Interviewer: The target is a DUF2703 domain-containing protein, with this sequence: MQISFLYFEGCPNSDSALKLLKEVLSEKNIKDDIDIIKIESQEDAYRYKFLGSPSIHINGKDIEKERRDDEPLYGCRVYKTIDGYSGIPSREMILYAINEALIQ

The starting minibinder is: MKKKEKPTFEEIMKEIEEMFDEQLPPLPKEIKEQYLAQLRQLYESGKLTPEELYYYAEQMVEQILRLADRDRSR

A model of the two together, with the target as the first chain:
Amino acid sequence: MQISFLYFEGCPNSDSALKLLKEVLSEKNIKDDIDIIKIESQEDAYRYKFLGSPSIHINGKDIEKERRDDEPLYGCRVYKTIDGYSGIPSREMILYAINEALIQ
Amino acid sequence: MKKKEKPTFEEIMKEIEEMFDEQLPPLPKEIKEQYLAQLRQLYESGKLTPEELYYYAEQMVEQILRLADRDRSR
Repeated sequence: MQISFLYFEGCPNSDSALKLLKEVLSEKNIKDDIDIIKIESQEDAYRYKFLGSPSIHINGKDIEKERRDDEPLYGCRVYKTIDGYSGIPSREMILYAINEALIQ
Repeated sequence: MKKKEKPTFEEIMKEIEEMFDEQLPPLPKEIKEQYLAQLRQLYESGKLTPEELYYYAEQMVEQILRLADRDRSR
């Protein structure tokens, strides 16, 4: 599967989100490389369909299925997790998208 | 036309914080502070103009309201 991690330079949440992504991939024994994409402008955000920093795409699609049609934004992103609002996706969000990709 | 002088960064951030307090559901204090800090970092790094600060704050508000609206179930 194709895995992309998208962020803007200076995002305080990017390191923790990337660490979580790597942990989940390791637990699932997924050995595909992570393509790290730095977003540098609103034009880049449109080009990559970037919803804010950090974002994770699997097979070119944002891990949050319900937000794939949201307006791209060169800026911050919030995730609504079972533990409340967070600046990074939950482990469960990443797992759901990986499992979706594994079943086809 | 008679326009207010261009607002300072501090004035813009105060307006944005008021927008968050008035329009958003109660967020954890840490999340609100992270949003404000992220806007500050983008401005200080030269990535955003003052006008873009308003735009991104409004987009952040819209994103959160859509999350709250979509999750009316559980």

Designer: All structures and binding changes here are computed predictions, not laboratory measurements.

Interviewer: The first round puts leucine in place of the binder's Pro28, methionine in place of Gln41 and leucine in place of Ile64. What happens?

Designer: Pro28, in a loop, grazes target Tyr85; Gln41, in helix 2, meets target Gly10; and Ile64, in helix 3, rests on target Val78 and Tyr85. The combination is predicted to diminish binding and is dropped. No reliable bound structure emerges, so the cause is unclear.

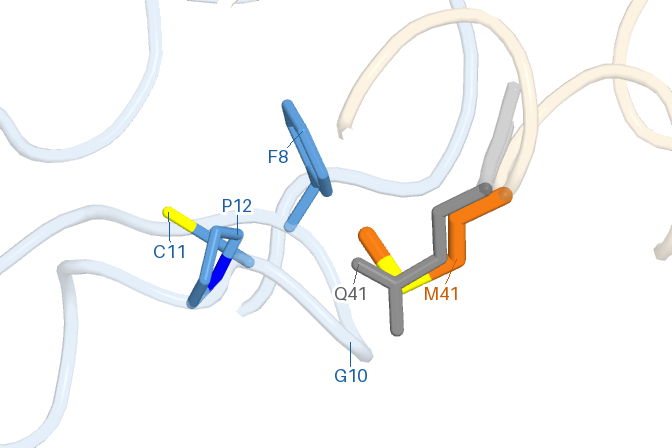
Methionine in place of Gln41 near target Phe8, Gly10, Cys11 and Pro12, with the old side chain gray, the new one orange and the target blue. These views use one predicted model apiece and draw its polar contacts as dashes; some don't hold up in repeat predictions, and the text doesn't count them.

Interviewer: What about glutamate in place of Leu67, with phenylalanine in place of Arg70?

Designer: Both sit in helix 3. Leu67 contacts target Arg67 and Val78. Arg70 lies against target Glu66 and forms a salt bridge with target Asp70, despite the like charge of target Arg67 nearby. Predicted binding diminishes sharply, and the placement becomes uncertain. Putting charge into a greasy contact while removing a salt bridge could be costly.

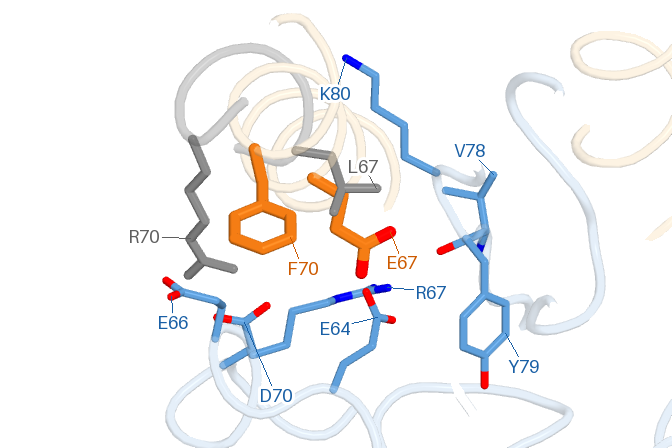
Glutamate in place of Leu67 and phenylalanine in place of Arg70, overlaid on the earlier pose near target Arg67, Asp70 and Val78.

Interviewer: And isoleucine in place of both Arg66 and Arg70?

Designer: Each binder arginine pairs with target Asp70. This is predicted to diminish binding greatly, again without a dependable pose. Isoleucine cannot balance an acid, which may explain it. The starting design stays.

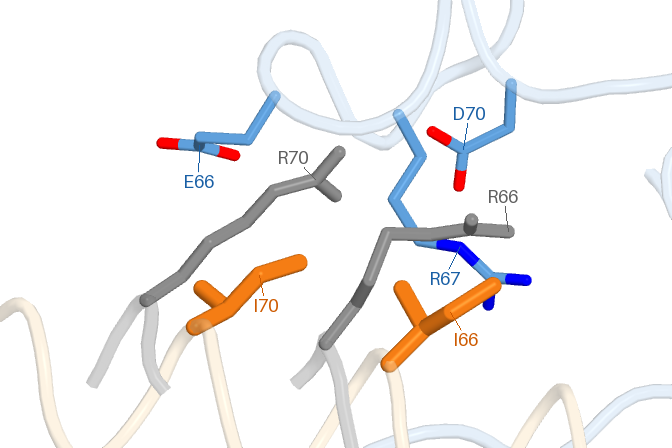
Isoleucine in place of Arg66 and Arg70, beside target Glu66, Arg67 and Asp70.

Interviewer: How about isoleucine in place of Tyr35 and asparagine in place of Met60?

Designer: Tyr35, in helix 2, covers target Cys76 and Val78 and hydrogen-bonds to the latter's backbone. Met60, in helix 3, has no lasting contact. The pair is predicted to boost binding, giving the best design so far. Ile35 keeps the target Cys76 contact, and Asn60 hydrogen-bonds to that cysteine's backbone. A compact hydrophobe beside a polar group may suit this loop, though neither mutation is tested alone.

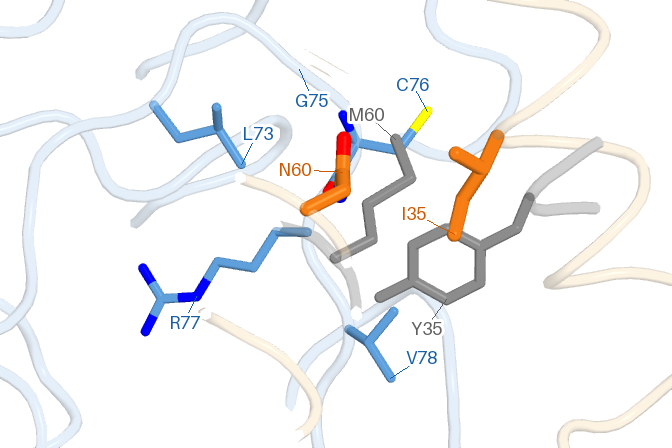
Isoleucine in place of Tyr35 and asparagine in place of Met60, around target Cys76 and Val78.

Interviewer: From there, what do lysine in place of Gln34 and histidine in place of Tyr56 do?

Designer: Gln34, in helix 2, touches target Pro12 and hydrogen-bonds to target Asn13. Tyr56, in helix 3, leans on target Gln42 and Tyr74. Binding is expected to diminish. His56 reaches target Leu73 and Tyr74, bonding to the latter's backbone, but leaves target Gln42, while Lys34 only brushes target Asn13. The losses apparently outweigh the gains.

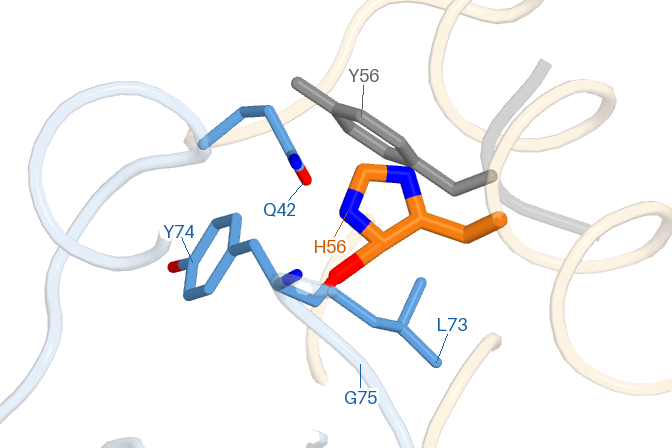
Histidine in place of Tyr56, near target Gln42, Leu73 and Tyr74.

Interviewer: Suppose glutamine goes in place of Ile31 and serine in place of Arg70?

Designer: Ile31, in helix 2, sits on target Val78 and Ser86, and Arg70 pairs with target Asp70. The prediction is diminished binding. Gln31 merely skims its surroundings and Ser70 loses touch with the target, so weaker packing, the missing salt bridge or both may be responsible.

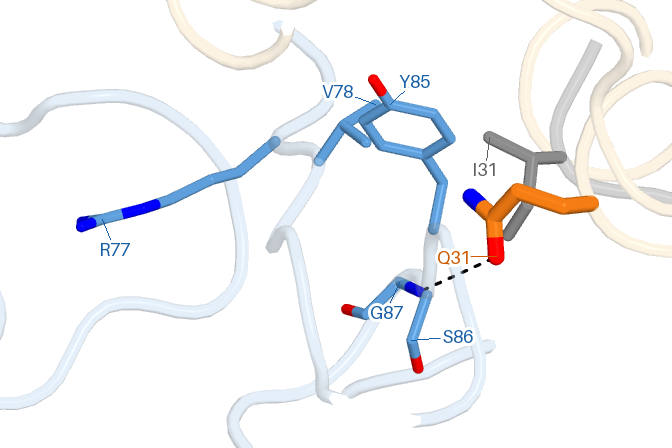
Glutamine in place of Ile31, near target Val78, Tyr85 and Ser86.

Interviewer: What about threonine in place of Glu5?

Designer: Glu5 lies in a loop with no regular target contact. Predicted binding is essentially unchanged, and the mutation is not kept. Thr5 also stays clear of the target. Binder Arg66 loses its salt bridge to target Asp70, hinting that this link is dispensable.

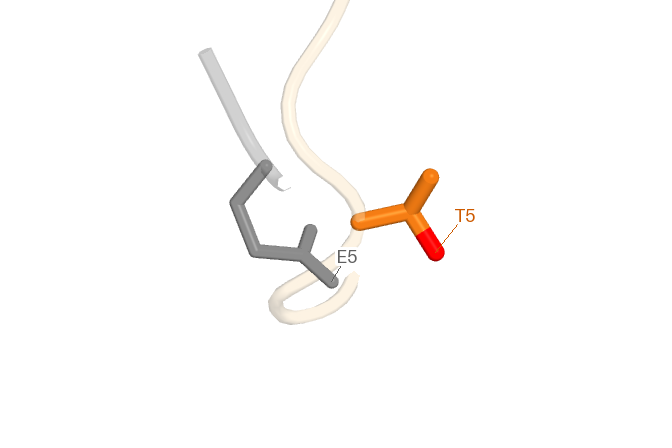
Threonine in place of Glu5, with no target residue close enough to draw.

Interviewer: Next come phenylalanine in place of Leu42, glycine in place of Tyr56 and glutamate in place of Gln63.

Designer: Leu42, in helix 2, contacts target Tyr74, and Tyr56 contacts target Gln42 and Tyr74. Gln63, in helix 3, hydrogen-bonds to the backbone of target Leu51. Together they are predicted to diminish binding. Phe42 adds target Phe8 and Gly75, and Glu63 pairs with target Arg67, while binder Arg70 switches from target Asp70 to Glu64. However, the backbone bond goes, and glycine gives up Tyr56's packing and may loosen the helix.

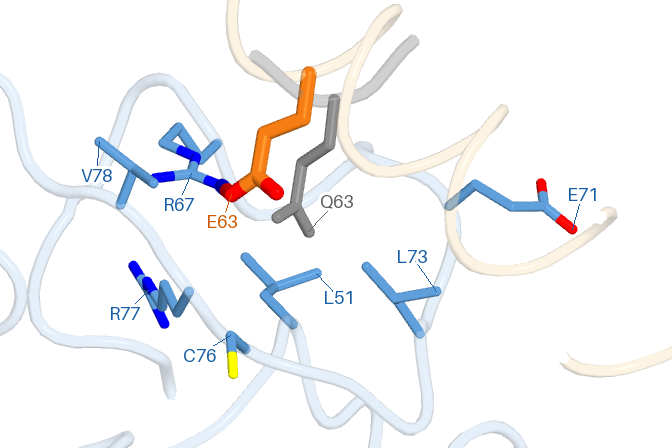
Glutamate in place of Gln63, near target Leu51 and Arg67.

Interviewer: And glutamate in place of Ile35, tryptophan in place of Tyr55 and phenylalanine in place of Leu67?

Designer: Ile35 rests on target Cys76, and Tyr55, in helix 3, grazes target Tyr46. Leu67 nestles among target Arg67, Val78, Tyr79 and Lys80. Computed binding diminishes steeply, with no convincing complex. Buried charge or added bulk could be responsible.

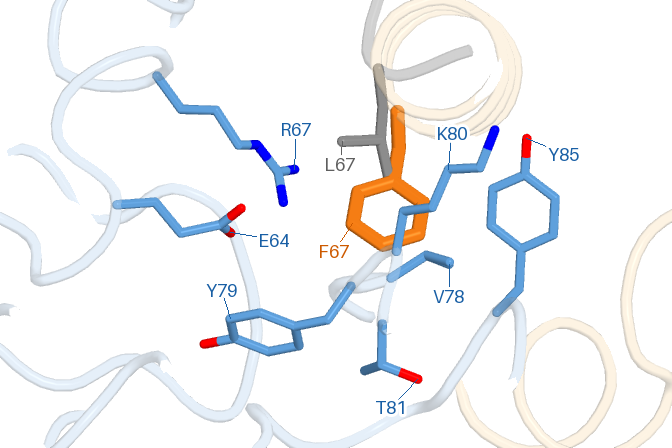
Phenylalanine in place of Leu67, overlaid on the earlier pose near target Arg67, Val78, Tyr79 and Lys80.

Interviewer: What does tryptophan in place of Leu67 do alone?

Designer: It replaces the same leucine, between target Arg67 and Lys80, and is predicted to diminish binding severely. No trustworthy pose remains. Here the position is isolated, and the site probably lacks room for a large ring.

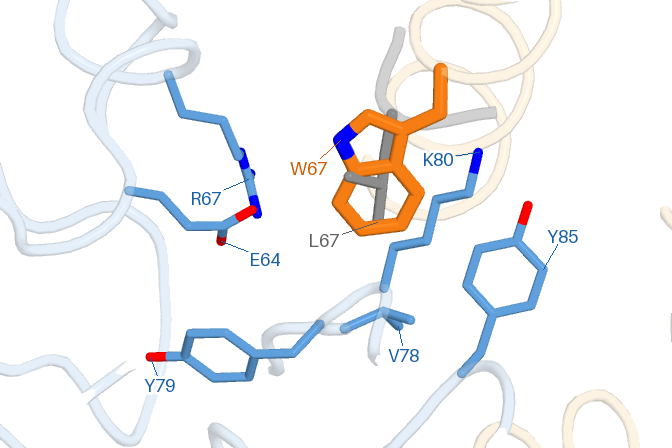
Tryptophan in place of Leu67, near target Arg67, Val78, Tyr79 and Lys80.

Interviewer: How do methionine in place of Gln38 and isoleucine in place of Asn60 fare?

Designer: Gln38, in helix 2, meets target Phe8 and Cys76, and Asn60 bonds to that cysteine's backbone. These mutations are expected to diminish binding. Met38 adds target Cys11 and Pro12, and Ile60 touches target Cys76 but cannot hydrogen-bond through its side chain. Extra greasy contact may not compensate for lost polarity near this backbone.

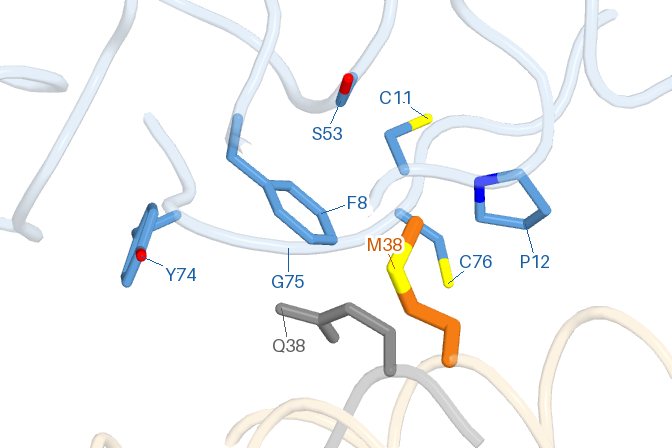
Methionine in place of Gln38, near target Phe8, Cys11, Pro12 and Cys76.

Interviewer: What about leucine in place of Pro25 and alanine in place of Arg70?

Designer: Pro25, in a loop, lies on target Tyr85, and Arg70 pairs with target Asp70. Modelled binding diminishes. Neither replacement holds a target contact, and binder Gln34 lets go of target Pro12 and Asn13. Any of these losses could contribute.

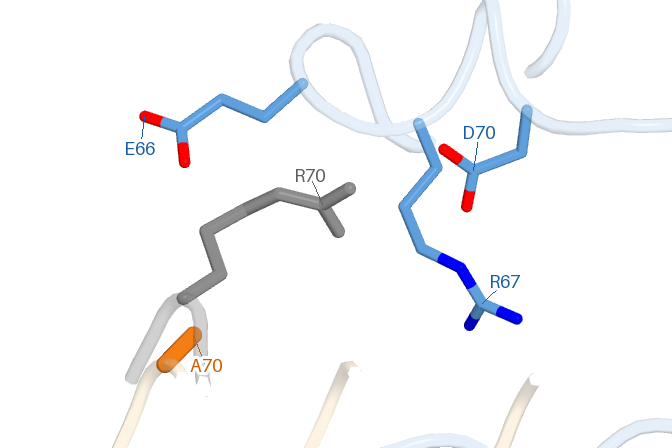
Alanine in place of Arg70, near target Glu66, Arg67 and Asp70.

Interviewer: And aspartate in place of Asn60?

Designer: Asn60 supplies the hydrogen bond to target Cys76. Predicted binding holds about level, so asparagine stays. Asp60 only brushes target Leu73 and Cys76, but binder Gln63 leaves target Leu51 to bond with target Arg67 and the Cys76 and Val78 backbone, perhaps compensating.

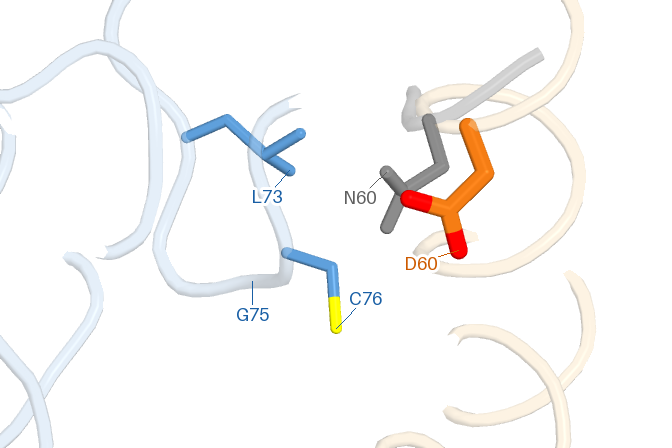
Aspartate in place of Asn60, beside target Leu73, Gly75 and Cys76.

Interviewer: What happens with histidine in place of Gln38?

Designer: Gln38 touches target Phe8 and Cys76. This single mutation is predicted to boost binding and becomes the best design so far. His38 keeps both neighbors and adds target Gly75. Its flat, polar ring probably fits well against glycine, where the backbone is unobstructed.

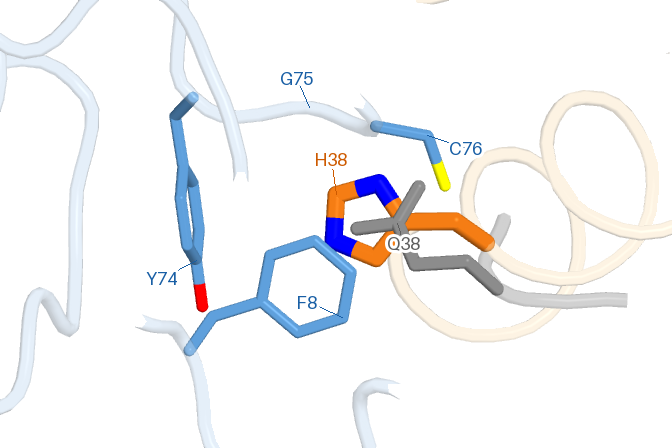
Histidine in place of Gln38, near target Phe8, Gly75 and Cys76.

Interviewer: Then phenylalanine in place of Leu42, lysine in place of Arg66 and valine in place of Leu67?

Designer: Leu42 contacts target Tyr74, and Arg66 pairs with target Asp70. Leu67 touches target Arg67, Val78, Tyr79, Lys80 and Tyr85. Predicted binding gets a boost, and all three are carried forward. Phe42 stays on target Tyr74, which binder His38 now joins. Lys66 scarcely reaches target Asp70, and Val67 keeps only target Arg67 and Lys80. Aromatic packing or reduced crowding may help, but the credit cannot be divided.

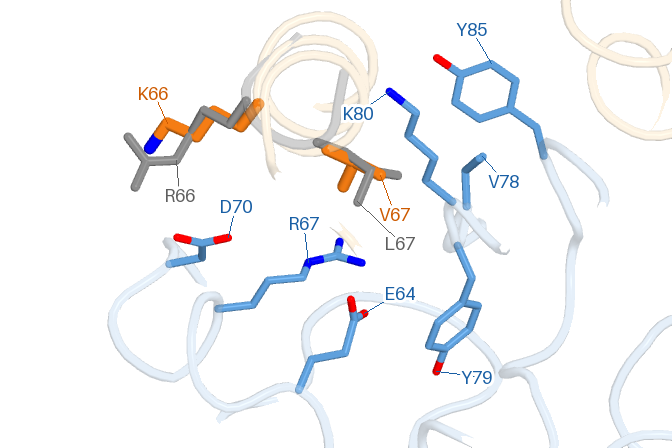
Valine in place of Leu67 and lysine in place of Arg66, near target Arg67, Asp70 and Lys80.

Interviewer: What about leucine in place of Ile31 and isoleucine in place of Ala68?

Designer: Ile31 now touches target Ser86, and Ala68, in helix 3, target Tyr85. The pair is predicted to diminish binding greatly. Leu31 spreads across target Val78, Tyr85 and Ser86, and Ile68 stays on target Tyr85. Those contacts don't explain the drop.

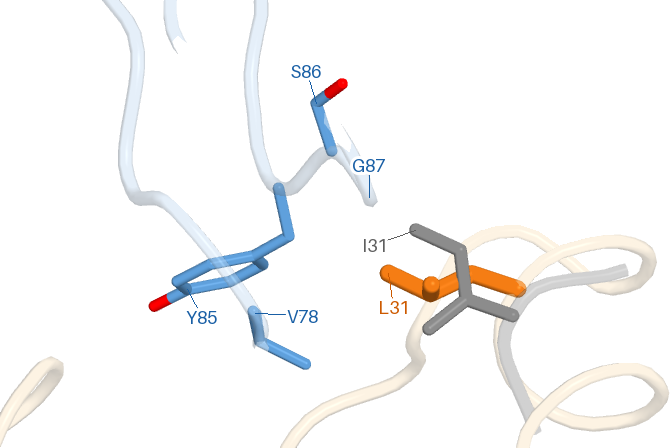
Leucine in place of Ile31, near target Val78, Tyr85 and Ser86.

Interviewer: And leucine in place of Ile31, with alanine in place of Asp71?

Designer: Ile31 again starts on target Ser86, while Asp71, in helix 3, no longer has a steady partner. This is expected to boost binding, making it the best design so far. Leu31 covers target Val78, Tyr85, Ser86 and Gly87, and Ala71 meets target Lys80; either may help. Since both rounds share Leu31, suspicion for the previous drop falls on Ile68.

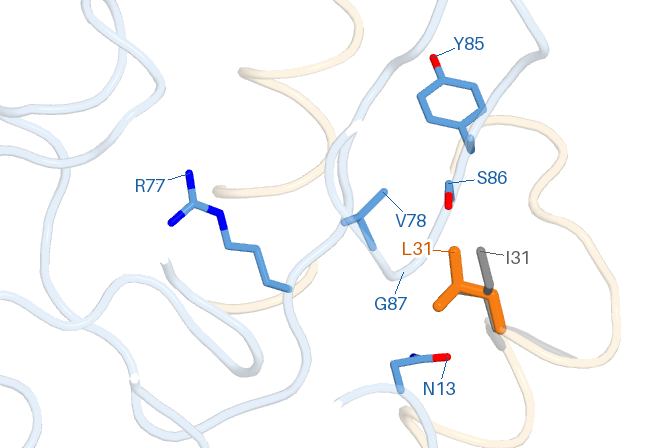
Leucine in place of Ile31, near target Val78, Tyr85, Ser86 and Gly87.

Interviewer: How about methionine in place of Tyr56 and isoleucine in place of Ala68?

Designer: Tyr56 leans on target Gln42, and Ala68 grazes target Tyr85. Predicted binding diminishes sharply. Met56 shifts to target Tyr74, Ile68 presses on target Tyr85, and binder Gln59 leaves target Leu73. Isoleucine may be too bulky there, though losing the tyrosine could matter too.

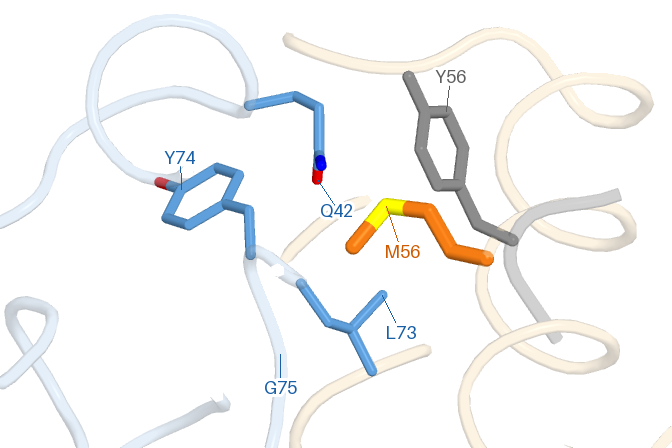
Methionine in place of Tyr56, near target Gln42, Leu73 and Tyr74.

Interviewer: What of arginine in place of Gln59, valine in place of Ile64 and isoleucine in place of Ala68?

Designer: Along helix 3, Gln59 contacts target Leu73, Ile64 meets target Val78, and Ala68 brushes target Tyr85. The set is predicted to diminish binding heavily. Arg59 hardly reaches target Leu73, Val64 keeps its partner, and Ile68 again meets target Tyr85. Every variant carrying Ile68 falls steeply, which implicates it without isolating it.

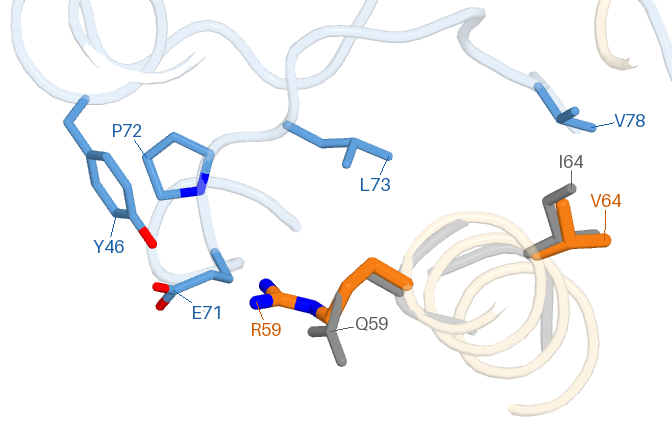
Arginine in place of Gln59 and valine in place of Ile64, near target Leu73 and Val78.

Interviewer: Which design is best overall?

Designer: The one carrying Leu31, Ile35, His38, Phe42, Asn60, Lys66, Val67 and Ala71. Its interface is confidently modelled, and its predicted binding is far stronger than at the start. Its sequence is: MKKKEKPTFEEIMKEIEEMFDEQLPPLPKELKEQILAHLRQFYESGKLTPEELYYYAEQNVEQILKVADRARSR

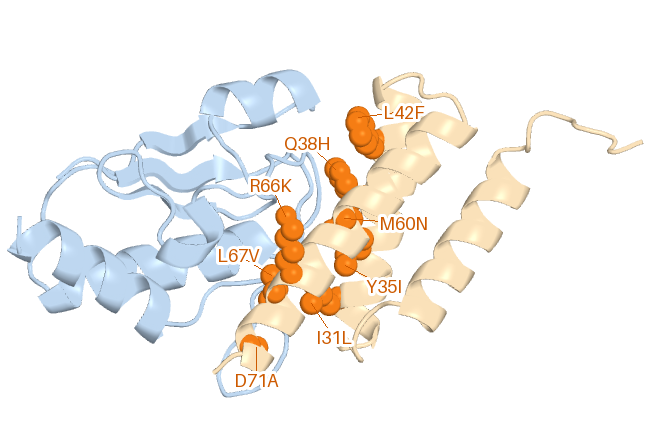
The final complex, target pale blue and binder pale orange, with side chains that differ from the start as orange spheres.

Interviewer: So what does this target want from a binder?

Designer: The predictions favor close packing along the target loop from Leu73 to Lys80. Binder His38, the only gain isolated by itself, lays a polar ring against target Phe8, Gly75 and Cys76, and in the final design bonds to the backbone of target Tyr74. Phe42 meets that tyrosine, while aliphatic Leu31, Ile35 and Ile64 cover target Cys76, Val78 and Tyr85, with Pro25, Leu27 and Pro28 also on Tyr85.

They favor polar binder residues at 34, 60 and 63, reaching target Asn13 and the Cys76 and Leu51 backbone, along with Tyr56 against target Gln42 and Arg70 paired with target Asp70. Small side chains suit binder positions 67, 68 and 71. They disfavor large rings at 67 and, less certainly because other mutations came along, isoleucine at 68, acids at 35 or 67, and replacing Tyr56 or Arg70.